A minibinder for a molybdate transport system regulatory protein

Our target is a molybdate transport system regulatory protein from Alphaproteobacteria: MLKIKIQIYCGDEIAMGPGKADLLDAIVSEGSISGAGRKLGMSYRRCWLLVDVMNRCWDMPLVATSSEGARLTERGAEILRDYRDLQEKVCTAGAQGGRALEQYVRAQPLAARAQS

Our starting binder has 63 residues in three helices and their loops: GARERALRYIRNLAGNPEERRLARRASREFRRRVREAERESGPPSDAEIERIKRRALRIFFDF

Backbone model:
């Protein structure tokens, strides 16, 4: 099975990836970072650190917080949409282009060679 | 020292059982990279320790 993970880097930081995109979607649906964390099985601290990384990597912050909760900025929504479009195109091309390779892949690996 | 503070930081990131497993893996990776740096260049500086910590923490943030 072909698995493709798209990560966009800003220097040594990962500015966007599948997990960060899922977090942005969860913020939209839940209206708060803590709610998004509960939905994704992530602690609040982990979510906040991921949001902090994203807000420092792009030309504008992606997530805005207030006493009322959290939401995406206009730029955050644009980047999320464009990332999902990229992800879909790459996965579609990969599924088609990867069929030839999959014909050679075993269902299970051979037993590890441990003989001395 | 810096190593002890880095390991404490990694441990304290975990807020649930799955994250505790990630923290243990990150701590093992941190120790491995510190030993590697020591073999190549002697005891790493505080700045090098911080860089190794960030690299080891990618398991929390690389997804």
């Amino acid at each position: 099975m072909l698995k493709i993970k798209i990560q966009i880097y800003c220097g040594d930081e990962i500015a966007m990836g599948p997990g960060k995109a899922d977090l942005l979607d969860a913020i939209v649906s839940e209206g708060s970072i803590s709610g998004a964390g509960r939905k994704l099985g992530m602690s609040y601290r982990r979510c906040w650190l991921l949001v902090d990384v994203m807000n420092r990597c792009w030309d504008m912050p992606l997530v805005a917080t207030s006493s009322e909760g959290a939401r995406l900025t206009e730029r955050g929504a644009e980047i999320l949409r464009d990332y999902r479009d990229l992800q879909e195109k790459v996965c579609t091309a990969g599924a088609q282009g990867g069929r030839a390779l999959e014909q050679y892949v075993r269902a299970q690996p051979l037993a590890a060679r441990a003989q001395s | 020292g810096a190593r002890e503070r880095a390991l404490r930081y990694i441990r304290n990131l975990a807020g649930n059982p799955e994250e505790r497993r990630l923290a243990r893996r990150a701590s093992r990776e941190f120790r491995r990279r510190v030993r590697e740096a020591e073999r190549e260049s002697g005891p790493p500086s505080d700045a090098e320790i911080e860089r190794i910590k960030r690299r080891a923490l990618r398991i929390f943030f690389d997804f």

Let's look at the site. The target's helices supply the basic K20, R45, R46 and R56, alongside the hydrophobic L49 and L50. Its strands contribute Y9, E13 and I14, and its loops add K5, Q7, D12 and the stretch from G41 to S43.

Every structure and binding change here is a computed prediction, not an observation. Each candidate mutates the best design so far, beginning with a binder that has no reliable placement on the target.

1. We begin with F60K, in the binder's third helix, where the phenylalanine has no assignable contacts. So here's the deal with this variant: it is predicted to bind about the same. Trading a ring for a positive charge leaves the placement uncertain, and we keep the start.

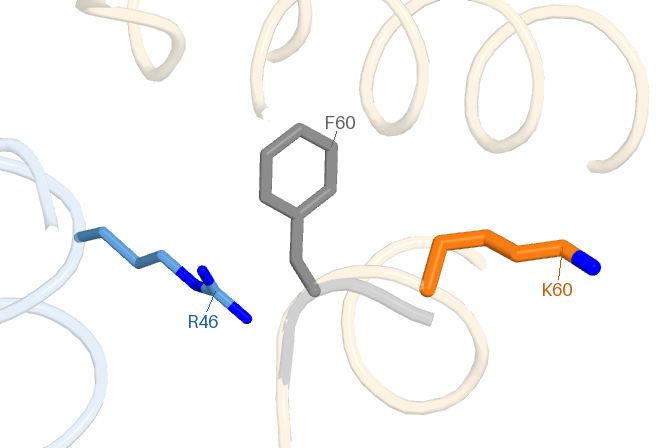
F60K near target R46, with the old side chain gray, the new one orange and the target's residues blue. These views use one predicted model apiece and draw its polar contacts as dashes; the text follows the consensus of the predictions, so the two can differ.

2. Next, E18K reverses a charge in the second helix, again with no known partner. This candidate is likely on par with the best design so far. No dependable pose emerges, and the start stays.

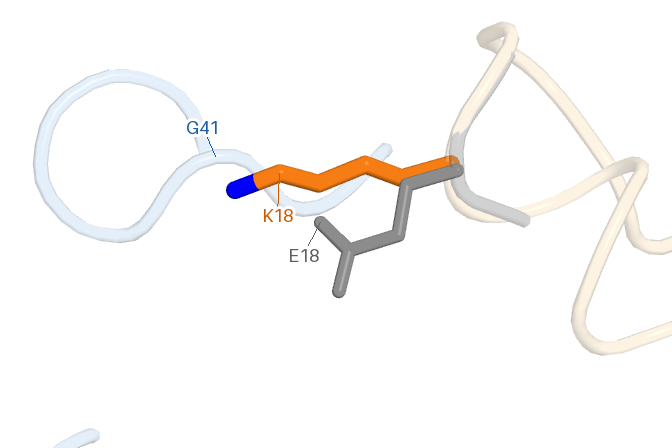
E18K, shown with target G41.

3. The binder is changed by E19F+F60R, replacing an acid and an aromatic whose contacts are unknown. What follows for predicted binding is impairment. With no trustworthy pose we cannot say why, and we keep neither mutation.

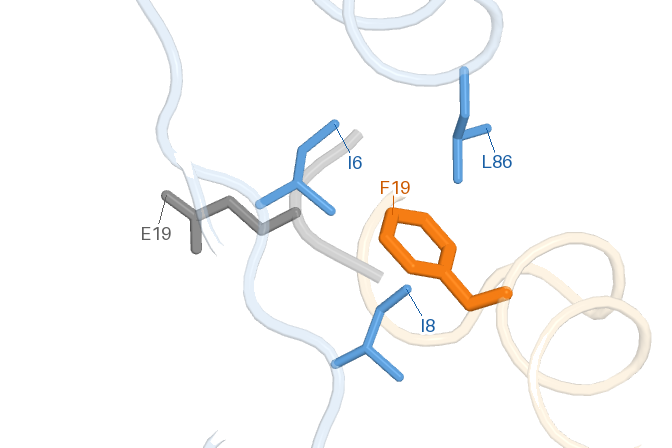
E19F with target I6, I8 and L86, the old binder overlaid on the new pose.

4. The E18I+E19Q variant is built from the start, removing neighboring negative charges with no established partners. Toward the target, it is predicted to be the weaker binder. Its position remains unresolved. Both candidates lacking binder E19 fare worse, which hints that this acid is useful, though neither isolates it.

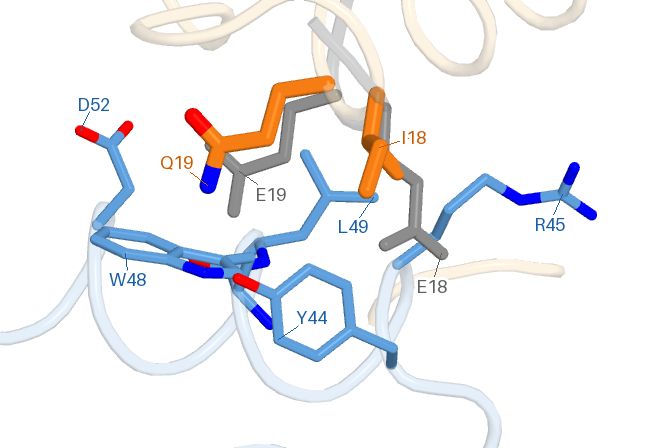
E18I+E19Q with target Y44, R45, W48, L49 and D52, the old binder overlaid on the new pose.

5. Now N16D+F60L alters a loop asparagine and the third-helix phenylalanine, both still unplaced. Where these mutations are made, modelled affinity slips. There are no reliable contacts to explain it, so we stay with the start.

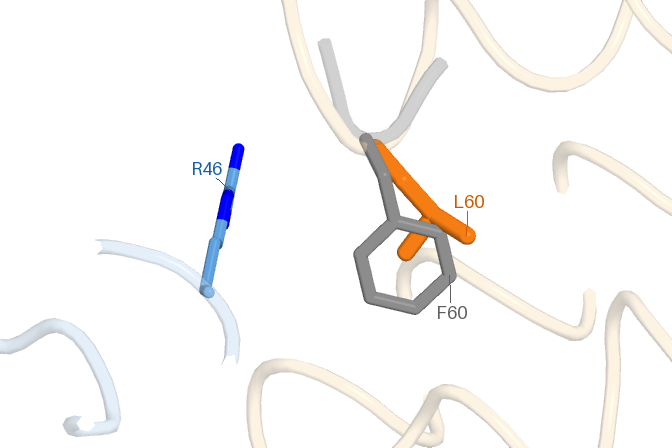
F60L, shown with target R46.

6. G15A+F61I+F63G replaces a loop glycine and two phenylalanines near the C terminus, none with defined contacts. Looking at this trio, the predicted verdict is strongly favorable. The binder now settles into place: its I61 lies against target L49 and L50 and makes a backbone hydrogen bond to target R46. Binder A15 and G63 only graze target S43 and R46, respectively. A stiffer loop or a less bulky tail may help, but we cannot separate them. All three mutations carry forward.

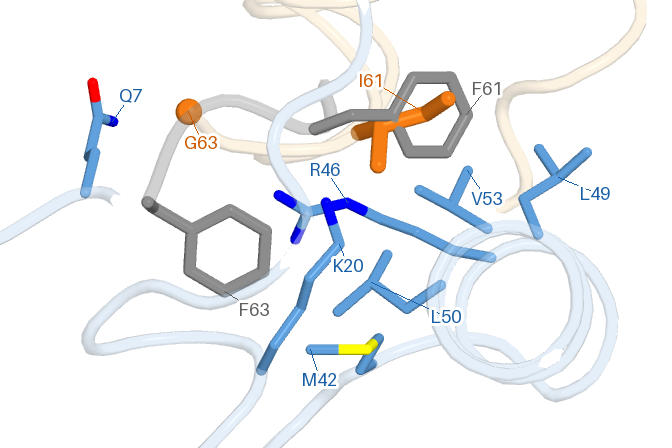
F61I+F63G, with target residues including K20, R46, L49 and L50.

7. Take L13Q+E19N+L22D. Binder L13 rests on target R45 and L49, binder E19 hydrogen-bonds to target S43 and leans on R46, and binder L22 brushes that same arginine. Here's the deal with this variant: it is predicted to bind far worse. The pose becomes uncertain, plausibly because hydrophobic packing and the glutamate's reach disappear together. We discard it.

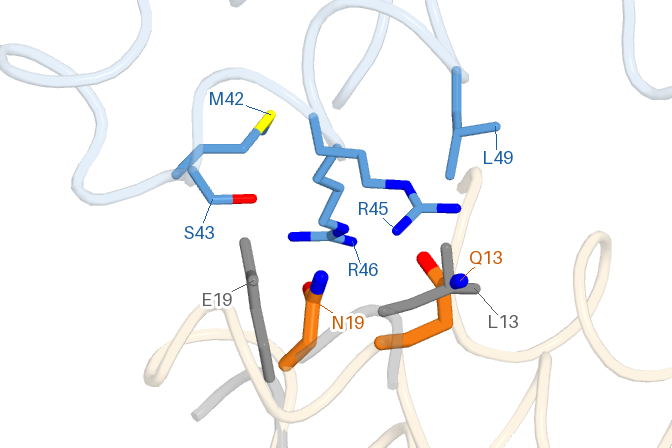
L13Q+E19N overlaid on the earlier design's pose, with target M42, S43, R45, R46 and L49.

8. D62H replaces a tail aspartate that touches target I14 and forms a salt bridge with target K20. The result is likely a much poorer binder than the best design so far. It has no dependable placement. Histidine is mostly neutral, so this single mutation suggests that the negative charge helps anchor the tail.

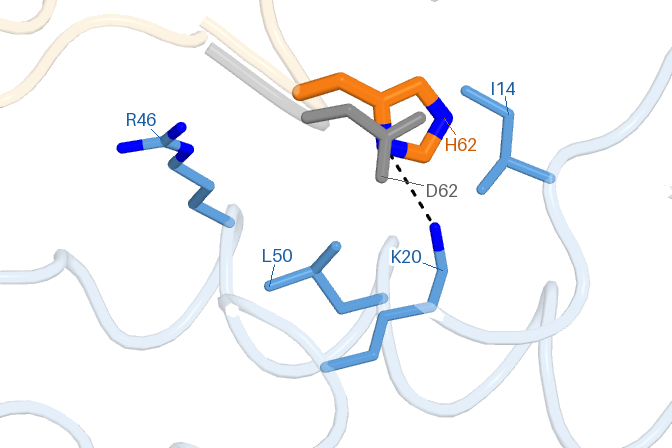
D62H, shown with target I14, K20, R46 and L50.

9. The binder is changed by A47E+R58N+G63P. Its A47 has no lasting contact, its R58 touches target D12 and hydrogen-bonds to that backbone, and its G63 skims target R46. What follows for predicted binding is essentially no net effect. Binder E47 stays unengaged, while N58 keeps the hydrogen bond and meets target I14. Binder P63 makes a backbone hydrogen bond to target K5, and binder R55 pairs with target D12. These added contacts bring no evident advantage, and the design from candidate 6 stays.

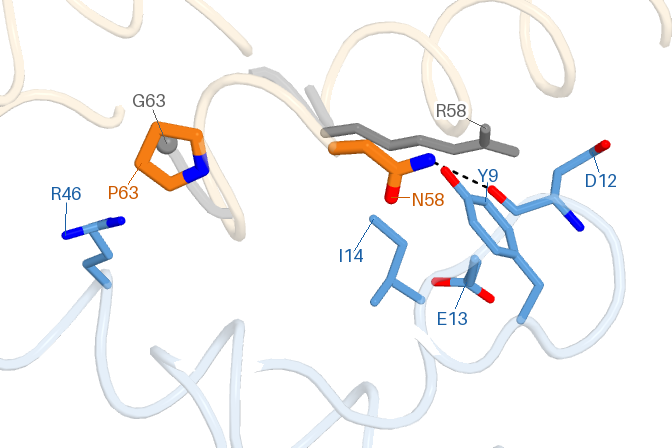
R58N+G63P, shown with target Y9, D12, E13, I14 and R46.

10. The I61D+G63P variant replaces the isoleucine lying on target L49 and L50 and the glycine beside target R46. Toward the target, it is predicted to be the stronger binder. Binder D61 now meets target I14 and forms a salt bridge with K20, while binder P63 only brushes target R46. Farther away, binder L13 and A15 engage target S43. The charge pairing is a plausible cause, though proline may also steady the tail. We carry both forward.

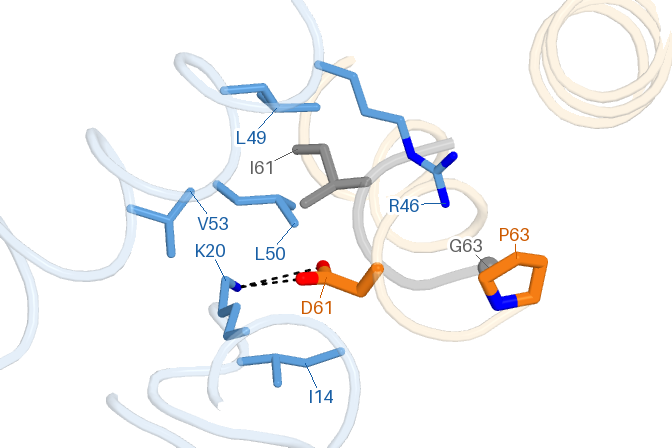
I61D+G63P, with target residues including I14, K20, R46 and L49.

11. D61T+D62F removes both tail acids. Binder D61 pairs with target K20, while binder D62 now nestles against target K5 and P18 and hydrogen-bonds with K5, Q7 and G19. Where these mutations are made, computed affinity drops steeply. Binder T61 shifts to target L49, L50 and V53, and binder F62 lies on target Q7 and I14. The new packing and backbone hydrogen bonds apparently cannot replace the aspartates' interactions, so the acids stay.

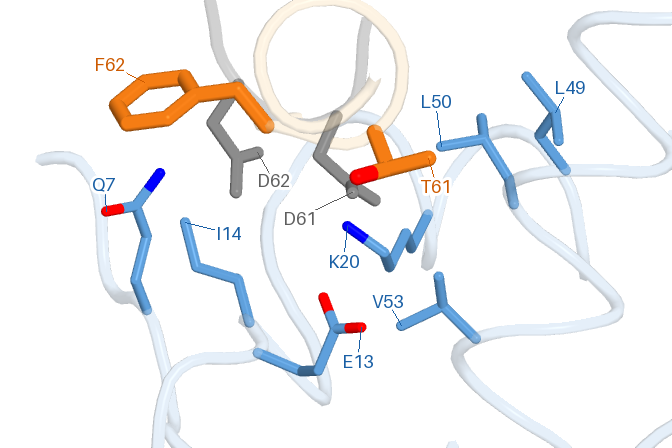
D61T+D62F with target residues including Q7, I14, K20 and L49, the old binder overlaid on the new pose.

12. L13F+L57F enlarges two leucines. Binder L13 touches target R45 and has a backbone hydrogen bond to S43, while binder L57 rests on target L49. Looking at this pair, the predicted verdict is strongly unfavorable. Both rings reach target L49, but that hydrogen bond goes, and binder A15, N16 and E19 lose contacts along target G41 to S43. The extra bulk may pry the binder off this loop.

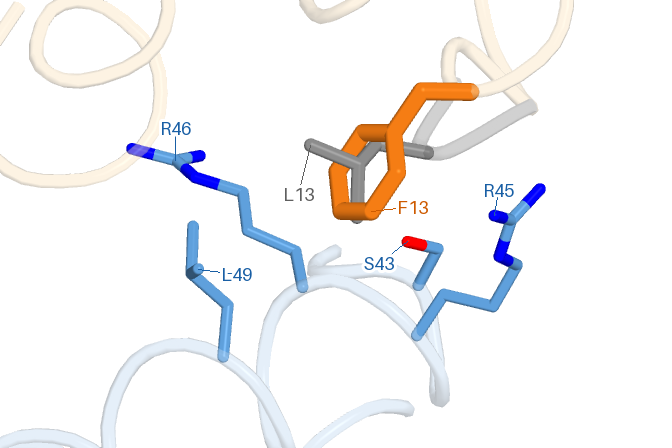
L13F, shown with target S43, R45, R46 and L49.

13. L13S+D62L changes the leucine against target R45 and the aspartate bonded to target K5, Q7 and G19. So here's the deal: this variant is expected to bind far worse. It can no longer be placed reliably. Serine offers little hydrophobic surface and leucine makes no side-chain hydrogen bonds, so either mutation could be responsible.

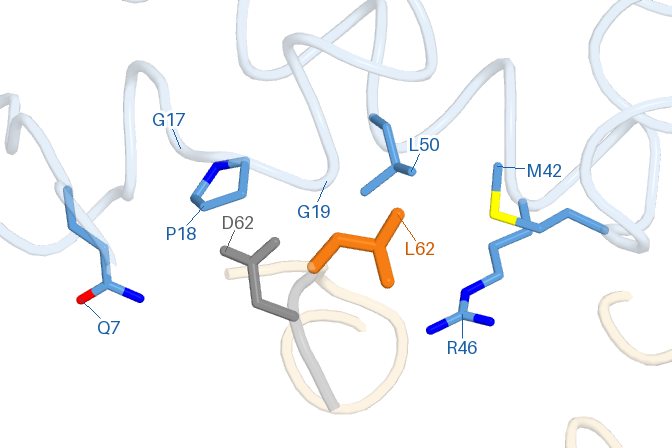
D62L, with target residues including Q7, G17, P18 and G19.

14. F60I replaces a phenylalanine that now lies against target R46 and makes a backbone hydrogen bond to it. This is likely a far poorer binder than the best design so far. Isoleucine keeps both contacts, so they alone don't explain the loss. However, binder D61 approaches the similarly charged target E13, and binder D62 loses its packing on target K5 and P18. Perhaps the ring positions the tail once the binder is seated, which would fit F60K making little difference in the unplaced start.

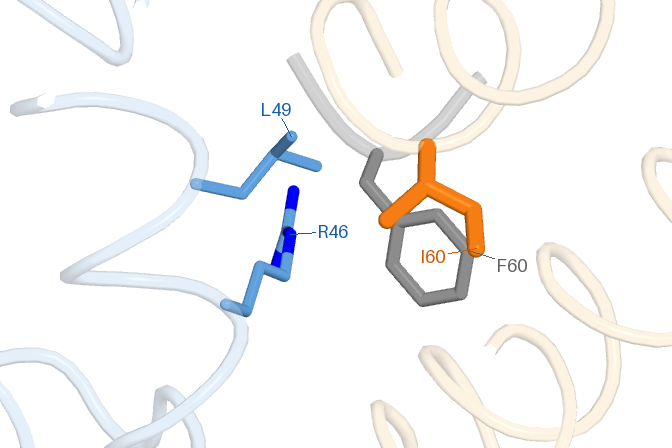
F60I, shown with target R46 and L49.

15. The binder is changed by N12E+R58E. Its N12 just reaches target R45, and its R58 lies along target Y9 and I14, hydrogen-bonding to the backbone of target D12. What follows for modelled binding is impairment. Binder E12 gains a salt bridge with target R45, but binder E58 loses the hydrogen bond, and binder R54 loses its bridge to target E13. An acid probably sits poorly beside target D12 and E13, though that mutation isn't isolated. We keep neither.

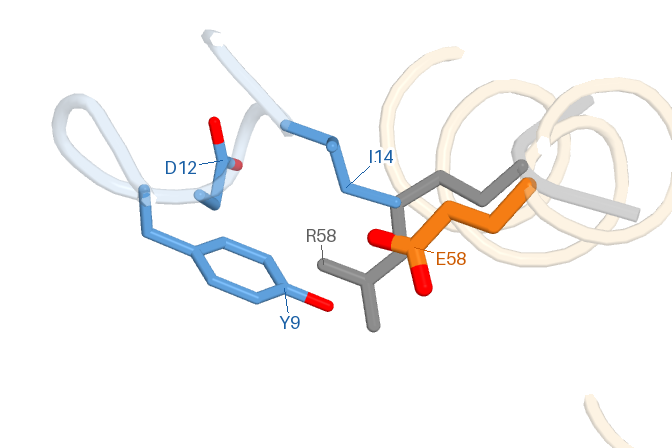
R58E, shown with target Y9, D12 and I14.

16. The R58N variant is built from the best design so far, changing only that arginine beside target Y9, D12 and I14. It is predicted to be the stronger binder. Asparagine keeps the hydrogen bond to the target's D12 backbone and the contact with I14. Binder F60 gains target L49, although binder R54 loses its salt bridge and nears the positive target R56. A shorter hydrogen-bond donor may let the helix seat better. Candidate 9 included this mutation without a gain, so context seems to matter. Here we keep it.

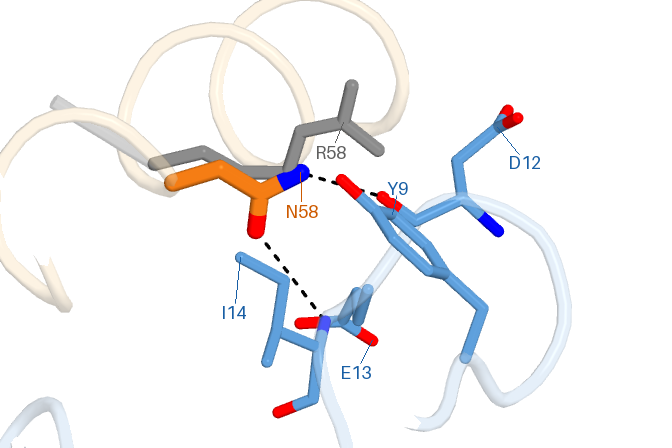
R58N, shown with target Y9, D12, E13 and I14.

17. Consider N12D+F60I+D61F. Binder N12 grazes target R45, binder F60 covers target R46 and L49, and binder D61 touches target I14 and pairs with K20. Where these mutations are made, predicted affinity falls sharply. Binder D12 remains marginal, I60 keeps only its backbone hydrogen bond, and F61 moves to target L49, L50 and V53. Binder D62 takes over the salt bridge, but contacts with target G41 and S43 are lost. The rearranged tail may be shifting the whole binder.

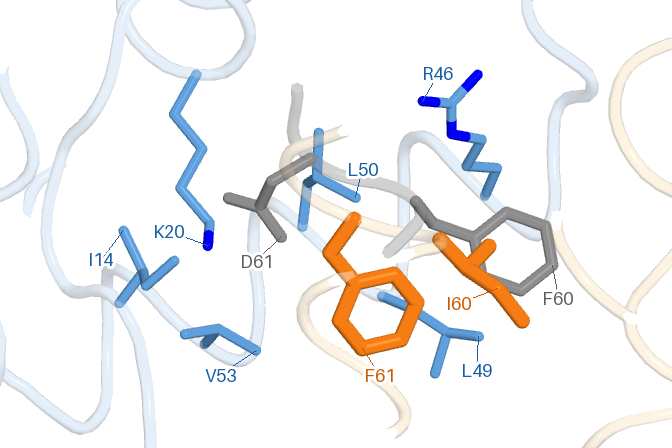
F60I+D61F, with target residues including K20, R46, L49 and V53.

The best design overall is candidate 16, which carries G15A+R58N+F61D+F63P relative to the start. It has a confidently modelled interface and is predicted to bind far better than the starting binder.

Here is its sequence: GARERALRYIRNLAANPEERRLARRASREFRRRVREAERESGPPSDAEIERIKRRALNIFDDP

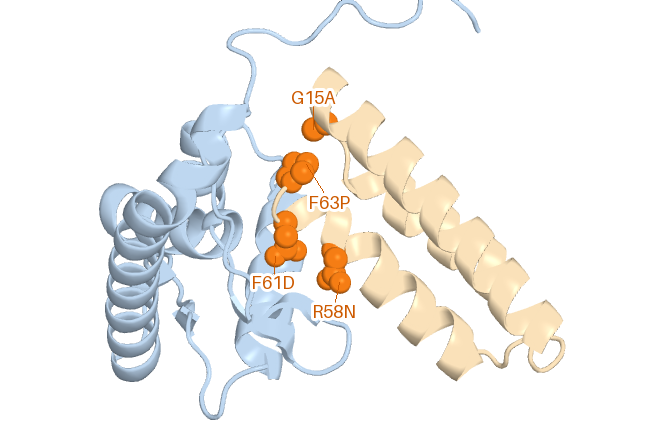
The final complex, with the target pale blue, the binder pale orange and side chains that differ from the start as orange spheres.

So what does this target want? The predictions favor aspartates at binder positions 61 and 62, the first pairing with target K20 and the second hydrogen-bonding with target K5, Q7 and G19. They favor phenylalanine at binder position 60, over target R46 and L49, and a compact, neutral hydrogen-bond donor at 58, facing the backbone of target D12.

On evidence from combined mutations, they also favor leucines at binder positions 13 and 57 against target L49, and glutamate at 19, which pairs with target R46. Binder A15 and N16 help hold the target's loop from G41 to S43.

The predictions argue against removing the tail acids, swapping the ring at 60 for isoleucine and, less directly, enlarging the leucines, making 13 polar or placing an acid at 58. Above all, they favor keeping both the tail contacts and the target loop engaged, since a new salt bridge or hydrophobic contact need not repay what is lost elsewhere.